# Redesigning a minibinder against VapD, one step at a time

Target, virulence-associated protein VapD from Bacillaceae (the sequence may be one domain of it): MKKQICWLMMISLFLTLFFYNKWYYPPLPKQLGAVSKREVLNRIQHSEESLVKIEENEDYEFYISHMNQGKAYDDLKEHMKKKGYAFHSQEGAGYFFYKDQQRFIVTSQMWTGKYVIFQIPKDKS

Starting design, a 91-residue minibinder: GFHLFHFIIFFISIKYMEYLQSKIDDVQQYLYKIAQELFEDERYNEESEKYIKLIFIPPNLQGPEDYLKYYLWLLKLKEEVEKFVERKRNQ

Modelled complex:
Amino acid sequence: MKKQICWLMMISLFLTLFFYNKWYYPPLPKQLGAVSKREVLNRIQHSEESLVKIEENEDYEFYISHMNQGKAYDDLKEHMKKKGYAFHSQEGAGYFFYKDQQRFIVTSQMWTGKYVIFQIPKDKS
Amino acid sequence: GFHLFHFIIFFISIKYMEYLQSKIDDVQQYLYKIAQELFEDERYNEESEKYIKLIFIPPNLQGPEDYLKYYLWLLKLKEEVEKFVERKRNQ
């Protein structure tokens, strides 16, 4: 009887930790403000686009993409190319672009291992 | 009980990491703006590149210790970057 209760408690603890780990999503970057995790996930999971805009402020636009074994970064370069930016180089989480004499750094951040969030500076005249 | 103790410690650790993540985001955003300014500067040089590389080192955050260690490292980096920017301004 005591062995059964202890075993059930251990199973309960394991199941709790397993489901919490499976369902837990870390906080979104603070720069996204009040955008909810649920709204972000809904947009990316139901979109046919490779990069999905999730938020913007005065200085930046924020996009999310499926990591897809690194394809997200190729999709970023294609997205920027369509805007007239040429990829220059990468340094860690920073992706460096040129447009004419303008120089831009796009920042990447993994979220959950399944997604990448990009912070793309806005054009300034 | 014993299982309750594990839940409480686990929950506290998660909240602590979330708190530190908020602080990390603030310092990172500040440093990213400086990196952008350094990259745009016509006087871009090897020392500018050095600090930009440091700013963009991705962290490996597995537990509460890693969050605190990274945050403290970012604060030290912030001081060094600010000194560099000041030296460059005075040139």
């Amino acid at each position: 009887m005591k062995k059964q209760i202890c075993w059930l408690m251990m199973i309960s603890l394991f199941l709790t930790l397993f489901f919490y780990n499976k369902w837990y999503y870390p906080p979104l970057p603070k720069q996204l403000g009040a955008v909810s995790k649920r709204e972000v996930l809904n947009r990316i999971q139901h979109s046919e686009e490779s990069l999905v805009k999730i938020e913007e402020n005065e200085d930046y636009e924020f996009y999310i993409s499926h990591m897809n074994q690194g394809k997200a970064y190729d999709d970023l370069k294609e997205h920027m190319k369509k805007k007239g930016y040429a990829f220059h180089s990468q340094e860690g989480a920073g992706y460096f672009f040129y447009k004419d004499q303008q120089r831009f750094i796009v920042t990447s951040q993994m979220w959950t291992g399944k997604y990448v969030i990009f912070q793309i500076p806005k054009d300034k005249s | 009980g014993f299982h309750l103790f594990h839940f409480i410690i686990f929950f506290i650790s998660i909240k602590y990491m979330e708190y530190l993540q908020s602080k990390i985001d603030d310092v990172q955003q500040y440093l990213y703006k400086i990196a952008q300014e350094l990259f745009e500067d016509e006087r871009y040089n090897e020392e500018s590149e050095k600090y930009i590389k440091l700013i963009f080192i991705p962290p490996n955050l597995q537990g509460p210790e890693d969050y605190l260690k990274y945050y403290l490292w970012l604060l030290k980096l912030k001081e060094e970057v600010e000194k560099f920017v000041e030296r460059k301004r005075n040139q």

Every structure here is modelled, and every verdict on binding is a prediction drawn from a score of that modelled interface, not a measurement.

## The middle of helix 1: positions 33 to 36

Step 1 makes two edits to neighbouring residues of the binder's first helix, A35E and Q36E. The result is expected to be a much weaker binder than the starting design, which therefore remains the working design. Before the edits, Ala35 only grazes the target's Ile105, while the side chain of Gln36 hydrogen-bonds to the backbone of the target's Arg103 and Ile105. Afterwards, the model can't place either glutamate reliably against the target. A likely reason is that two negative charges suit this spot poorly, next to greasy Ile105, but the pair doesn't show which edit matters more.

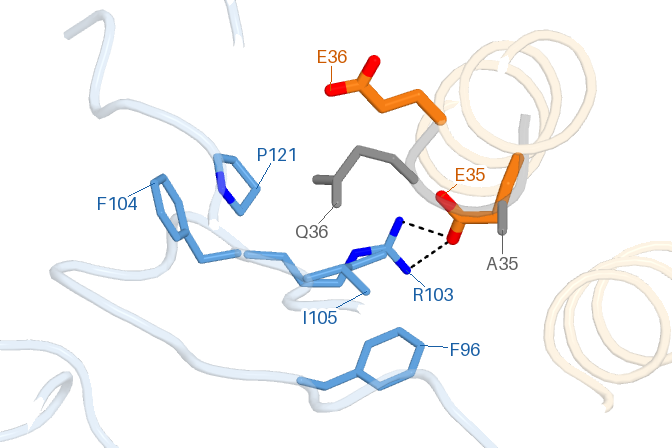
Close-up of A35E and Q36E, with the old side chains in gray, the new ones in orange and target residues including Phe96, Arg103 and Ile105 in blue. These views use one predicted model apiece and draw its polar contacts as dashes; the text goes by what most predictions agree on, which may be fewer bonds.

Step 2 keeps one of those edits and changes the partner: K33P with Q36E. This too is expected to be a much weaker binder, and the working design is unchanged. Lys33 starts with a salt bridge to the target's Asp59, and Gln36 has the backbone hydrogen bonds described above. Neither replacement gets a dependable position in the model. Proline has no charge to offer Asp59 and tends to disrupt helices, so K33P may well do harm by itself. Q36E has now been present in two large losses, which is suggestive, though it has not been tested alone.

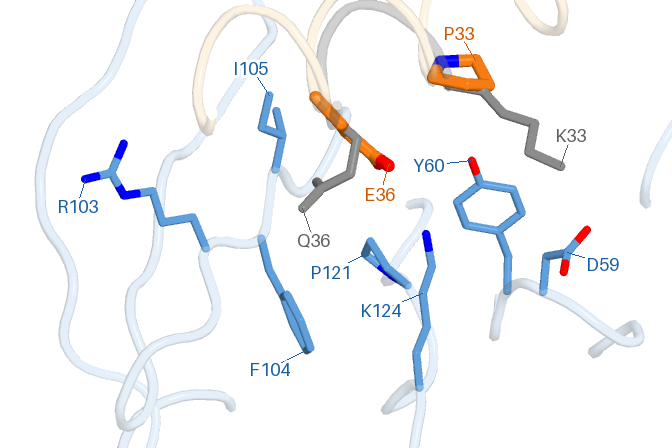
Close-up of K33P and Q36E, with target residues including Asp59, Arg103 and Ile105.

## Position 39 and the loop at position 58

Step 3 combines F39L, further along helix 1, with P58E, in the loop after helix 2. The pair is expected to be a stronger binder, so both edits are carried forward. Phe39 lies against the target's Phe96, Tyr98, Arg103, Phe104 and Ile105. Leu39 keeps Phe96, Arg103 and Ile105, along with the hydrogen bond from its own backbone to Arg103. At position 58, proline has only marginal contact with Gly92, whereas glutamate rests against Gly92 and Ala93. The fuller loop contact may contribute, but the two edits arrive together and the gain can't be divided between them.

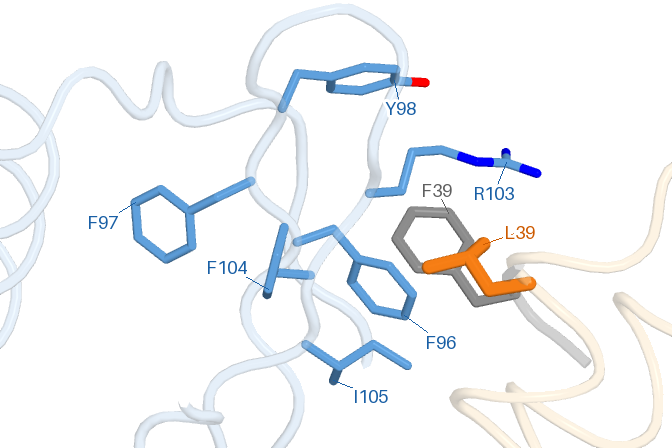
Close-up of F39L, with target residues including Phe96, Arg103, Phe104 and Ile105.

Step 4 tries Q36N and E58Y on the new working design. It is expected to be a much weaker binder, and neither edit is kept. Asparagine has the same amide group as glutamine on a shorter side chain, so it may not reach the backbone of Arg103 and Ile105 as Gln36 does. Tyr58 replaces a glutamate that sits against Gly92 and Ala93. The model is unsure where both new residues go, so the loss can't be assigned to either one.

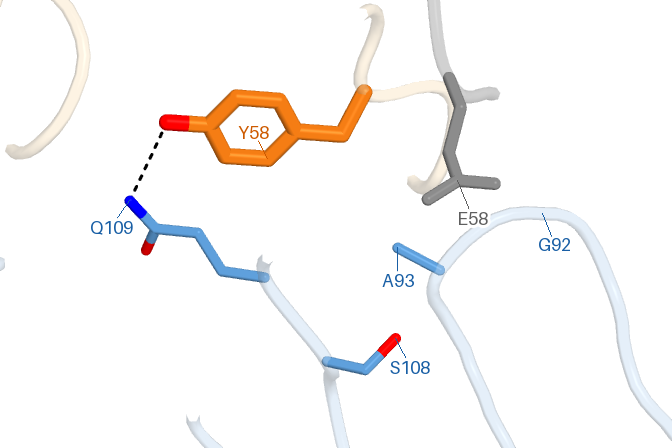
Close-up of E58Y, with the target's Gly92, Ala93, Ser108 and Gln109.

Step 5 pairs L39F, which restores the original phenylalanine, with E40K next door. No real change in binding is expected, and the working design keeps Leu39 and Glu40. Phe39 recovers its contacts with Tyr98 and Phe104 and keeps the backbone hydrogen bond to Arg103. Residue 40 has only slight contact with Arg103 as either glutamate or lysine. Elsewhere, the binder's Asp25 loses its hydrogen bond to the backbone of the target's Lys30. Both hydrophobic side chains seem acceptable at position 39, so the gain in step 3 can't simply be credited to leucine.

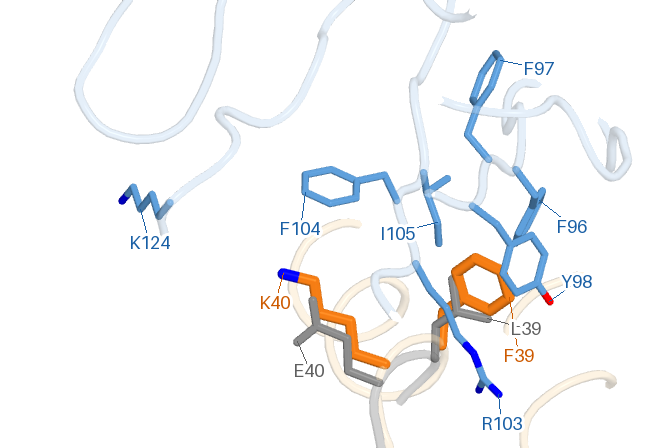
Close-up of L39F and E40K, with target residues including Phe96, Tyr98, Arg103 and Phe104.

Step 6 makes the edits E40S and E58Y. Again the design is expected to be a much weaker binder, and the working design stands. This time Tyr58 has a clear position: it hydrogen-bonds to the target's Gln109 and lies against it, in place of glutamate's contacts with Gly92 and Ala93. Ser40 makes no lasting contact, but Glu40 had little to lose. The binder's His6 and Gln21 even gain contacts, with Leu13 and Pro27 of the target. The contacts don't explain so large a drop. Still, E58Y has now appeared in two poor combinations, so a large aromatic residue looks doubtful here.

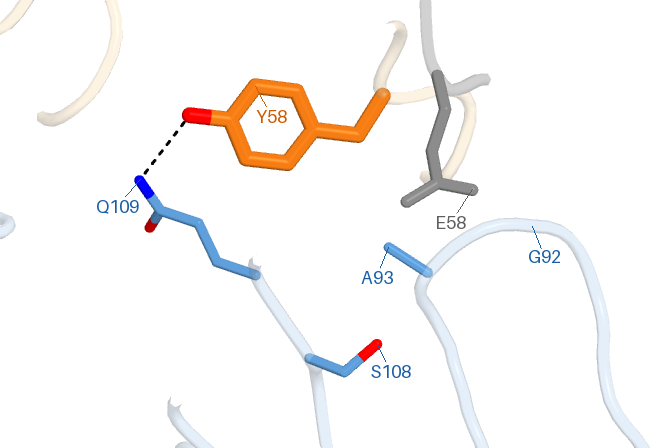
Close-up of E58Y, with the target's Gly92, Ala93, Ser108 and Gln109.

## Along helix 1: positions 35, 39 and 14

Step 7 is a single edit, A35Y. It is expected to be a much weaker binder, and Ala35 stays. The small alanine touches Ile105 only lightly, and the model finds no trustworthy place for the tyrosine. Since nothing else changes, the loss belongs to this edit. The probable reason is size: tyrosine is far bulkier than alanine, and this part of the interface may have no room for it.

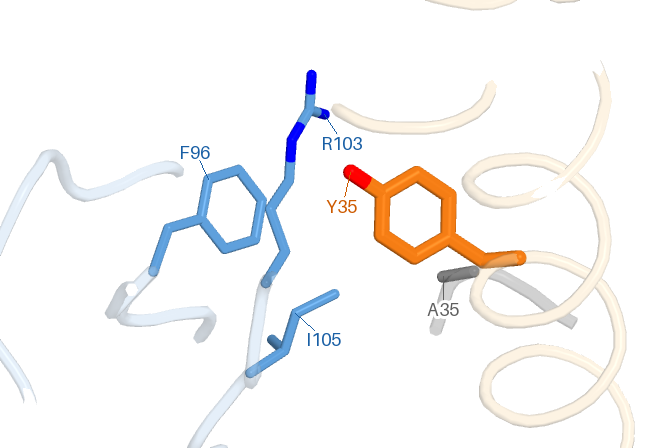
Close-up of A35Y, with the target's Phe96, Arg103 and Ile105.

Step 8 brings together L39Y and E58G. The pair is expected to be a weaker binder, so Leu39 and Glu58 remain. Tyr39 covers Phe96, Arg103, Phe104 and Ile105 and keeps its backbone hydrogen bond to Arg103, so its contacts look at least as full as leucine's. Gly58, with no side chain, loses the contact with Gly92 and Ala93. Tyrosine's polar hydroxyl in a mostly greasy patch could also count against the design, and the step doesn't separate the two effects.

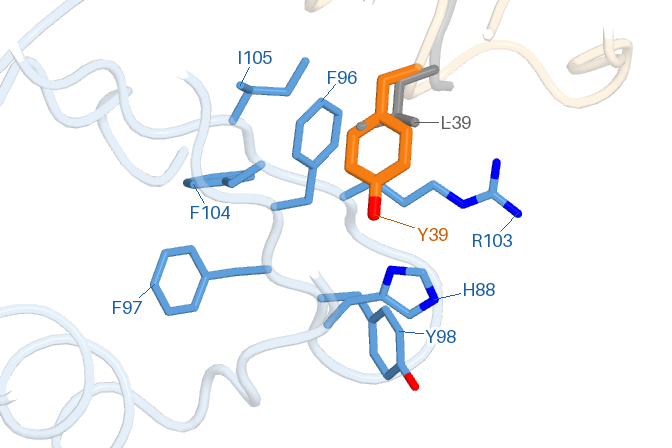
Close-up of L39Y, with target residues including Phe96, Arg103, Phe104 and Ile105.

Step 9 tests I14V, nearer the start of helix 1. Binding is expected to be about the same, and Ile14 is retained. Isoleucine leans on the target's Tyr24; valine, one carbon shorter, makes no lasting contact. Losing that contact costs little in the prediction, which suggests that this position contributes only modestly.

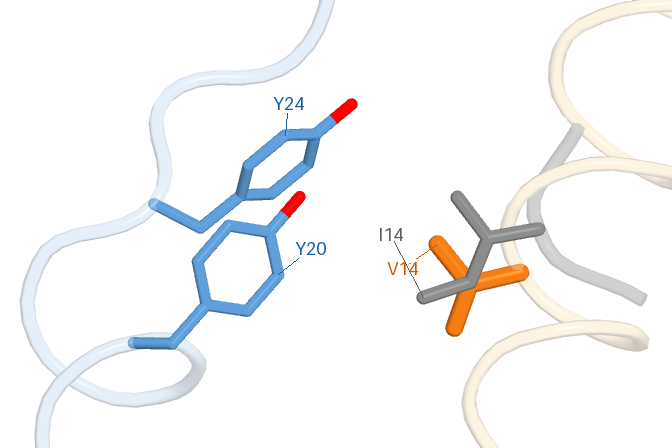
Close-up of I14V, with the target's Tyr20 and Tyr24.

## Helix 2 at position 56, and helix 1 at position 29

Step 10 is another single edit, F56L, on the binder's second helix. It is expected to be a stronger binder, and Leu56 joins Leu39 and Glu58 in the working design. Phe56 lies against Ala93, Gly94, Phe96, Ile105 and Thr107 of the target. Leu56 keeps Gly94, Phe96 and Ile105, adds Glu91, and gives up Ala93 and Thr107 as side-chain neighbours. The backbone-to-backbone hydrogen bond with Ala93 survives. Here the credit is clear, because nothing else changed. Leucine is still hydrophobic but smaller and not aromatic, and may simply fit this surface better.

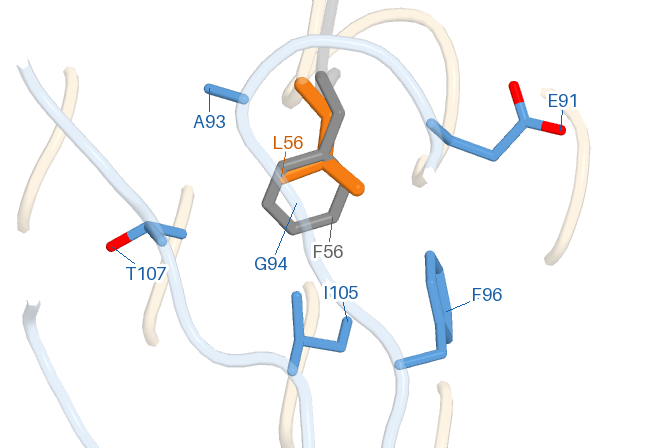
Close-up of F56L, with target residues including Glu91, Ala93, Gly94, Phe96 and Ile105.

Step 11 joins Q29E on helix 1 with K53R on helix 2. The outcome is expected to be a much weaker binder, and both edits are dropped. Gln29 rests against the target's Gln31 and hydrogen-bonds to Gln119; Glu29 keeps the first contact but loses the hydrogen bond. Arg53 stays against Glu91, as Lys53 does, and gains a salt bridge with it. That added charge pairing evidently doesn't rescue the design, though the step alone can't say which edit is at fault.

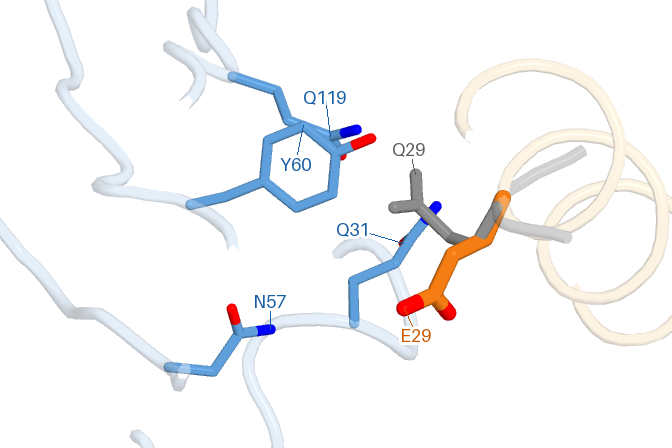
Close-up of Q29E, with the target's Gln31, Asn57, Tyr60 and Gln119.

Step 12 makes Q29E by itself. It is expected to be a weaker binder, so Gln29 stays, but the drop is smaller than in step 11. In this model, Glu29 keeps both the contact with Gln31 and the hydrogen bond to Gln119, so the listed contacts don't account for the loss. One possibility is that a negative charge suits these neutral neighbours less well than an uncharged amide. The comparison also hints that K53R adds to the harm in step 11, despite its salt bridge.

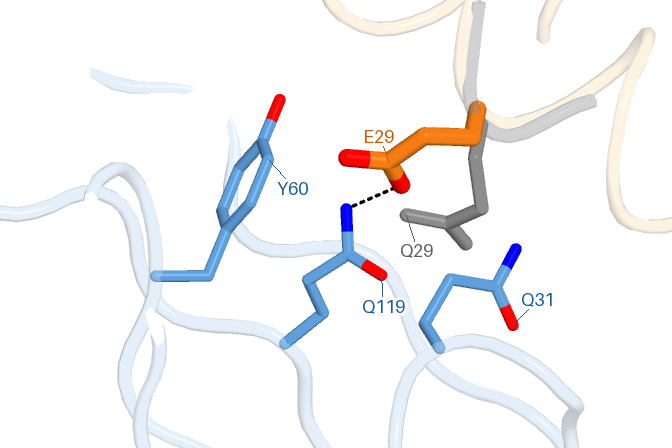
Close-up of Q29E, with the target's Gln31, Tyr60 and Gln119.

## Positions 26, 58, 28 and 35

Step 13 pairs F2A with D26K, both on helix 1. Binding is expected to be roughly unchanged, and neither edit is adopted. Residue 2 has no lasting contact before or after. Asp26 forms a salt bridge with the target's Lys30; Lys26 still lies against Lys30, but now two positive charges meet. The binder's Asp25 gains a contact with Pro29, which may offset some of the cost. The salt bridge therefore doesn't look decisive.

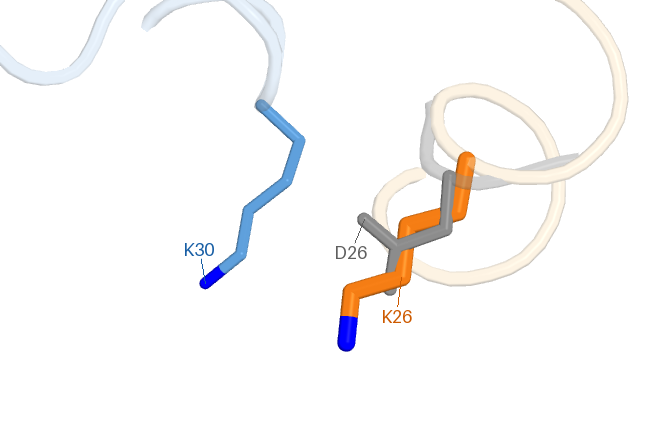
Close-up of D26K, with the target's Lys30.

Step 14 returns to the loop with E58A. It is expected to bind about as well as the working design, which keeps Glu58. Alanine only brushes Ala93, where glutamate lies against both Gly92 and Ala93. With so little difference predicted, glutamate's extra contact appears to be worth little in this version of the binder.

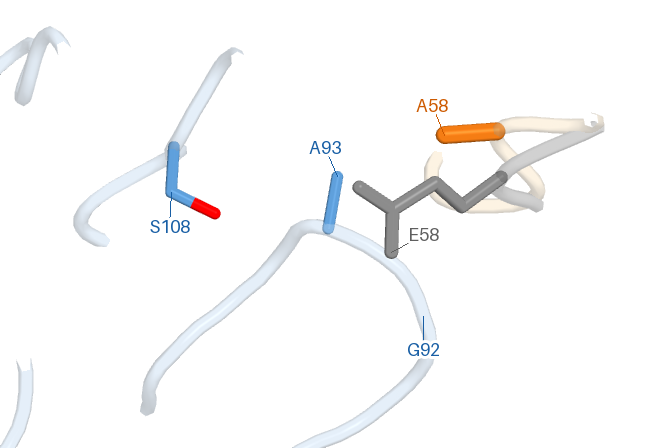
Close-up of E58A, with the target's Gly92, Ala93 and Ser108.

Step 15 changes Q28L on helix 1 and S48D on helix 2. No meaningful difference in binding is expected, and the original residues stay. None of the four side chains, old or new, has a lasting contact with the target, which fits the flat result.

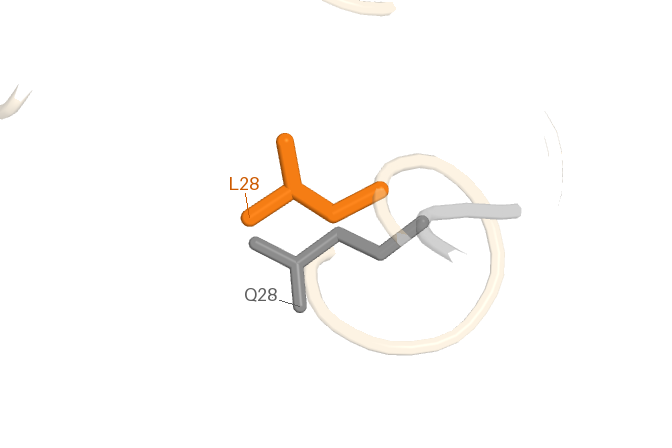
Close-up of Q28L, with no target residue close enough to be drawn.

Step 16 tests A35V alone. It is expected to be a weaker binder, and Ala35 is kept. Valine makes fuller contact with Ile105 than alanine does, yet Leu39 loses both its backbone hydrogen bond to Arg103 and its contact with Phe104. The extra bulk may disturb the neighbouring contacts, at a greater cost than the new one repays.

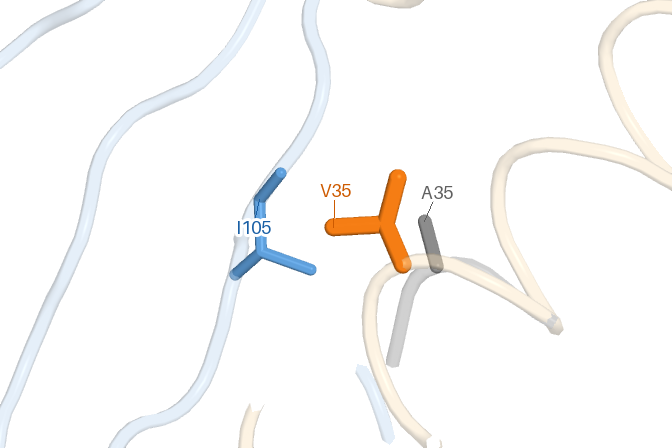
Close-up of A35V, with the target's Ile105.

The best design overall is the one from step 10, carrying F39L, P58E and F56L. It is expected to be a much stronger binder than the starting design: GFHLFHFIIFFISIKYMEYLQSKIDDVQQYLYKIAQELLEDERYNEESEKYIKLILIEPNLQGPEDYLKYYLWLLKLKEEVEKFVERKRNQ

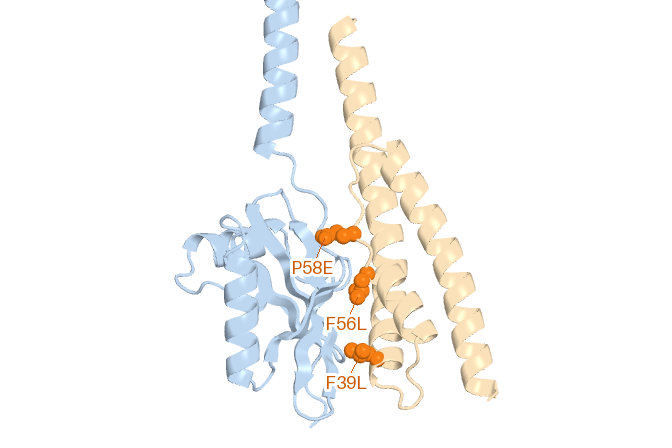
The whole final complex, with the target in pale blue, the binder in pale orange and the side chains that differ from the start as orange spheres.

## What this target wants from a binder

The predictions favor a hydrophobic core facing the target's Phe96 and Ile105. Binder position 56 has the clearest evidence: leucine is preferred to phenylalanine. Position 39 accepts leucine or phenylalanine, while tyrosine has appeared only in a weaker pair. Ile52 also meets Phe96, but it is untested.

Position 35 should stay small. Valine is predicted to weaken binding and tyrosine to weaken it greatly, and glutamate fails as part of a pair. Better contact with Ile105 is no guarantee of a better design.

Beside it, glutamine is the safest choice at position 36, where its side chain reaches the backbone of Arg103 and Ile105. Glutamate and asparagine appear only in much weaker designs, though always with another edit. Glutamine is also favored at position 29, near Gln31 and Gln119. Lys33 pairs with Asp59 and is worth keeping, and proline is best avoided there, again with the caution that it was tested only in a pair.

In the loop, position 58 tolerates glutamate or alanine. Tyrosine is a poor bet, and glycine is unproven. Charge pairing deserves restraint: losing the one between Asp26 and Lys30 costs little in its pair, and gaining one between Arg53 and Glu91 doesn't save its design. Position 14 accepts isoleucine or valine.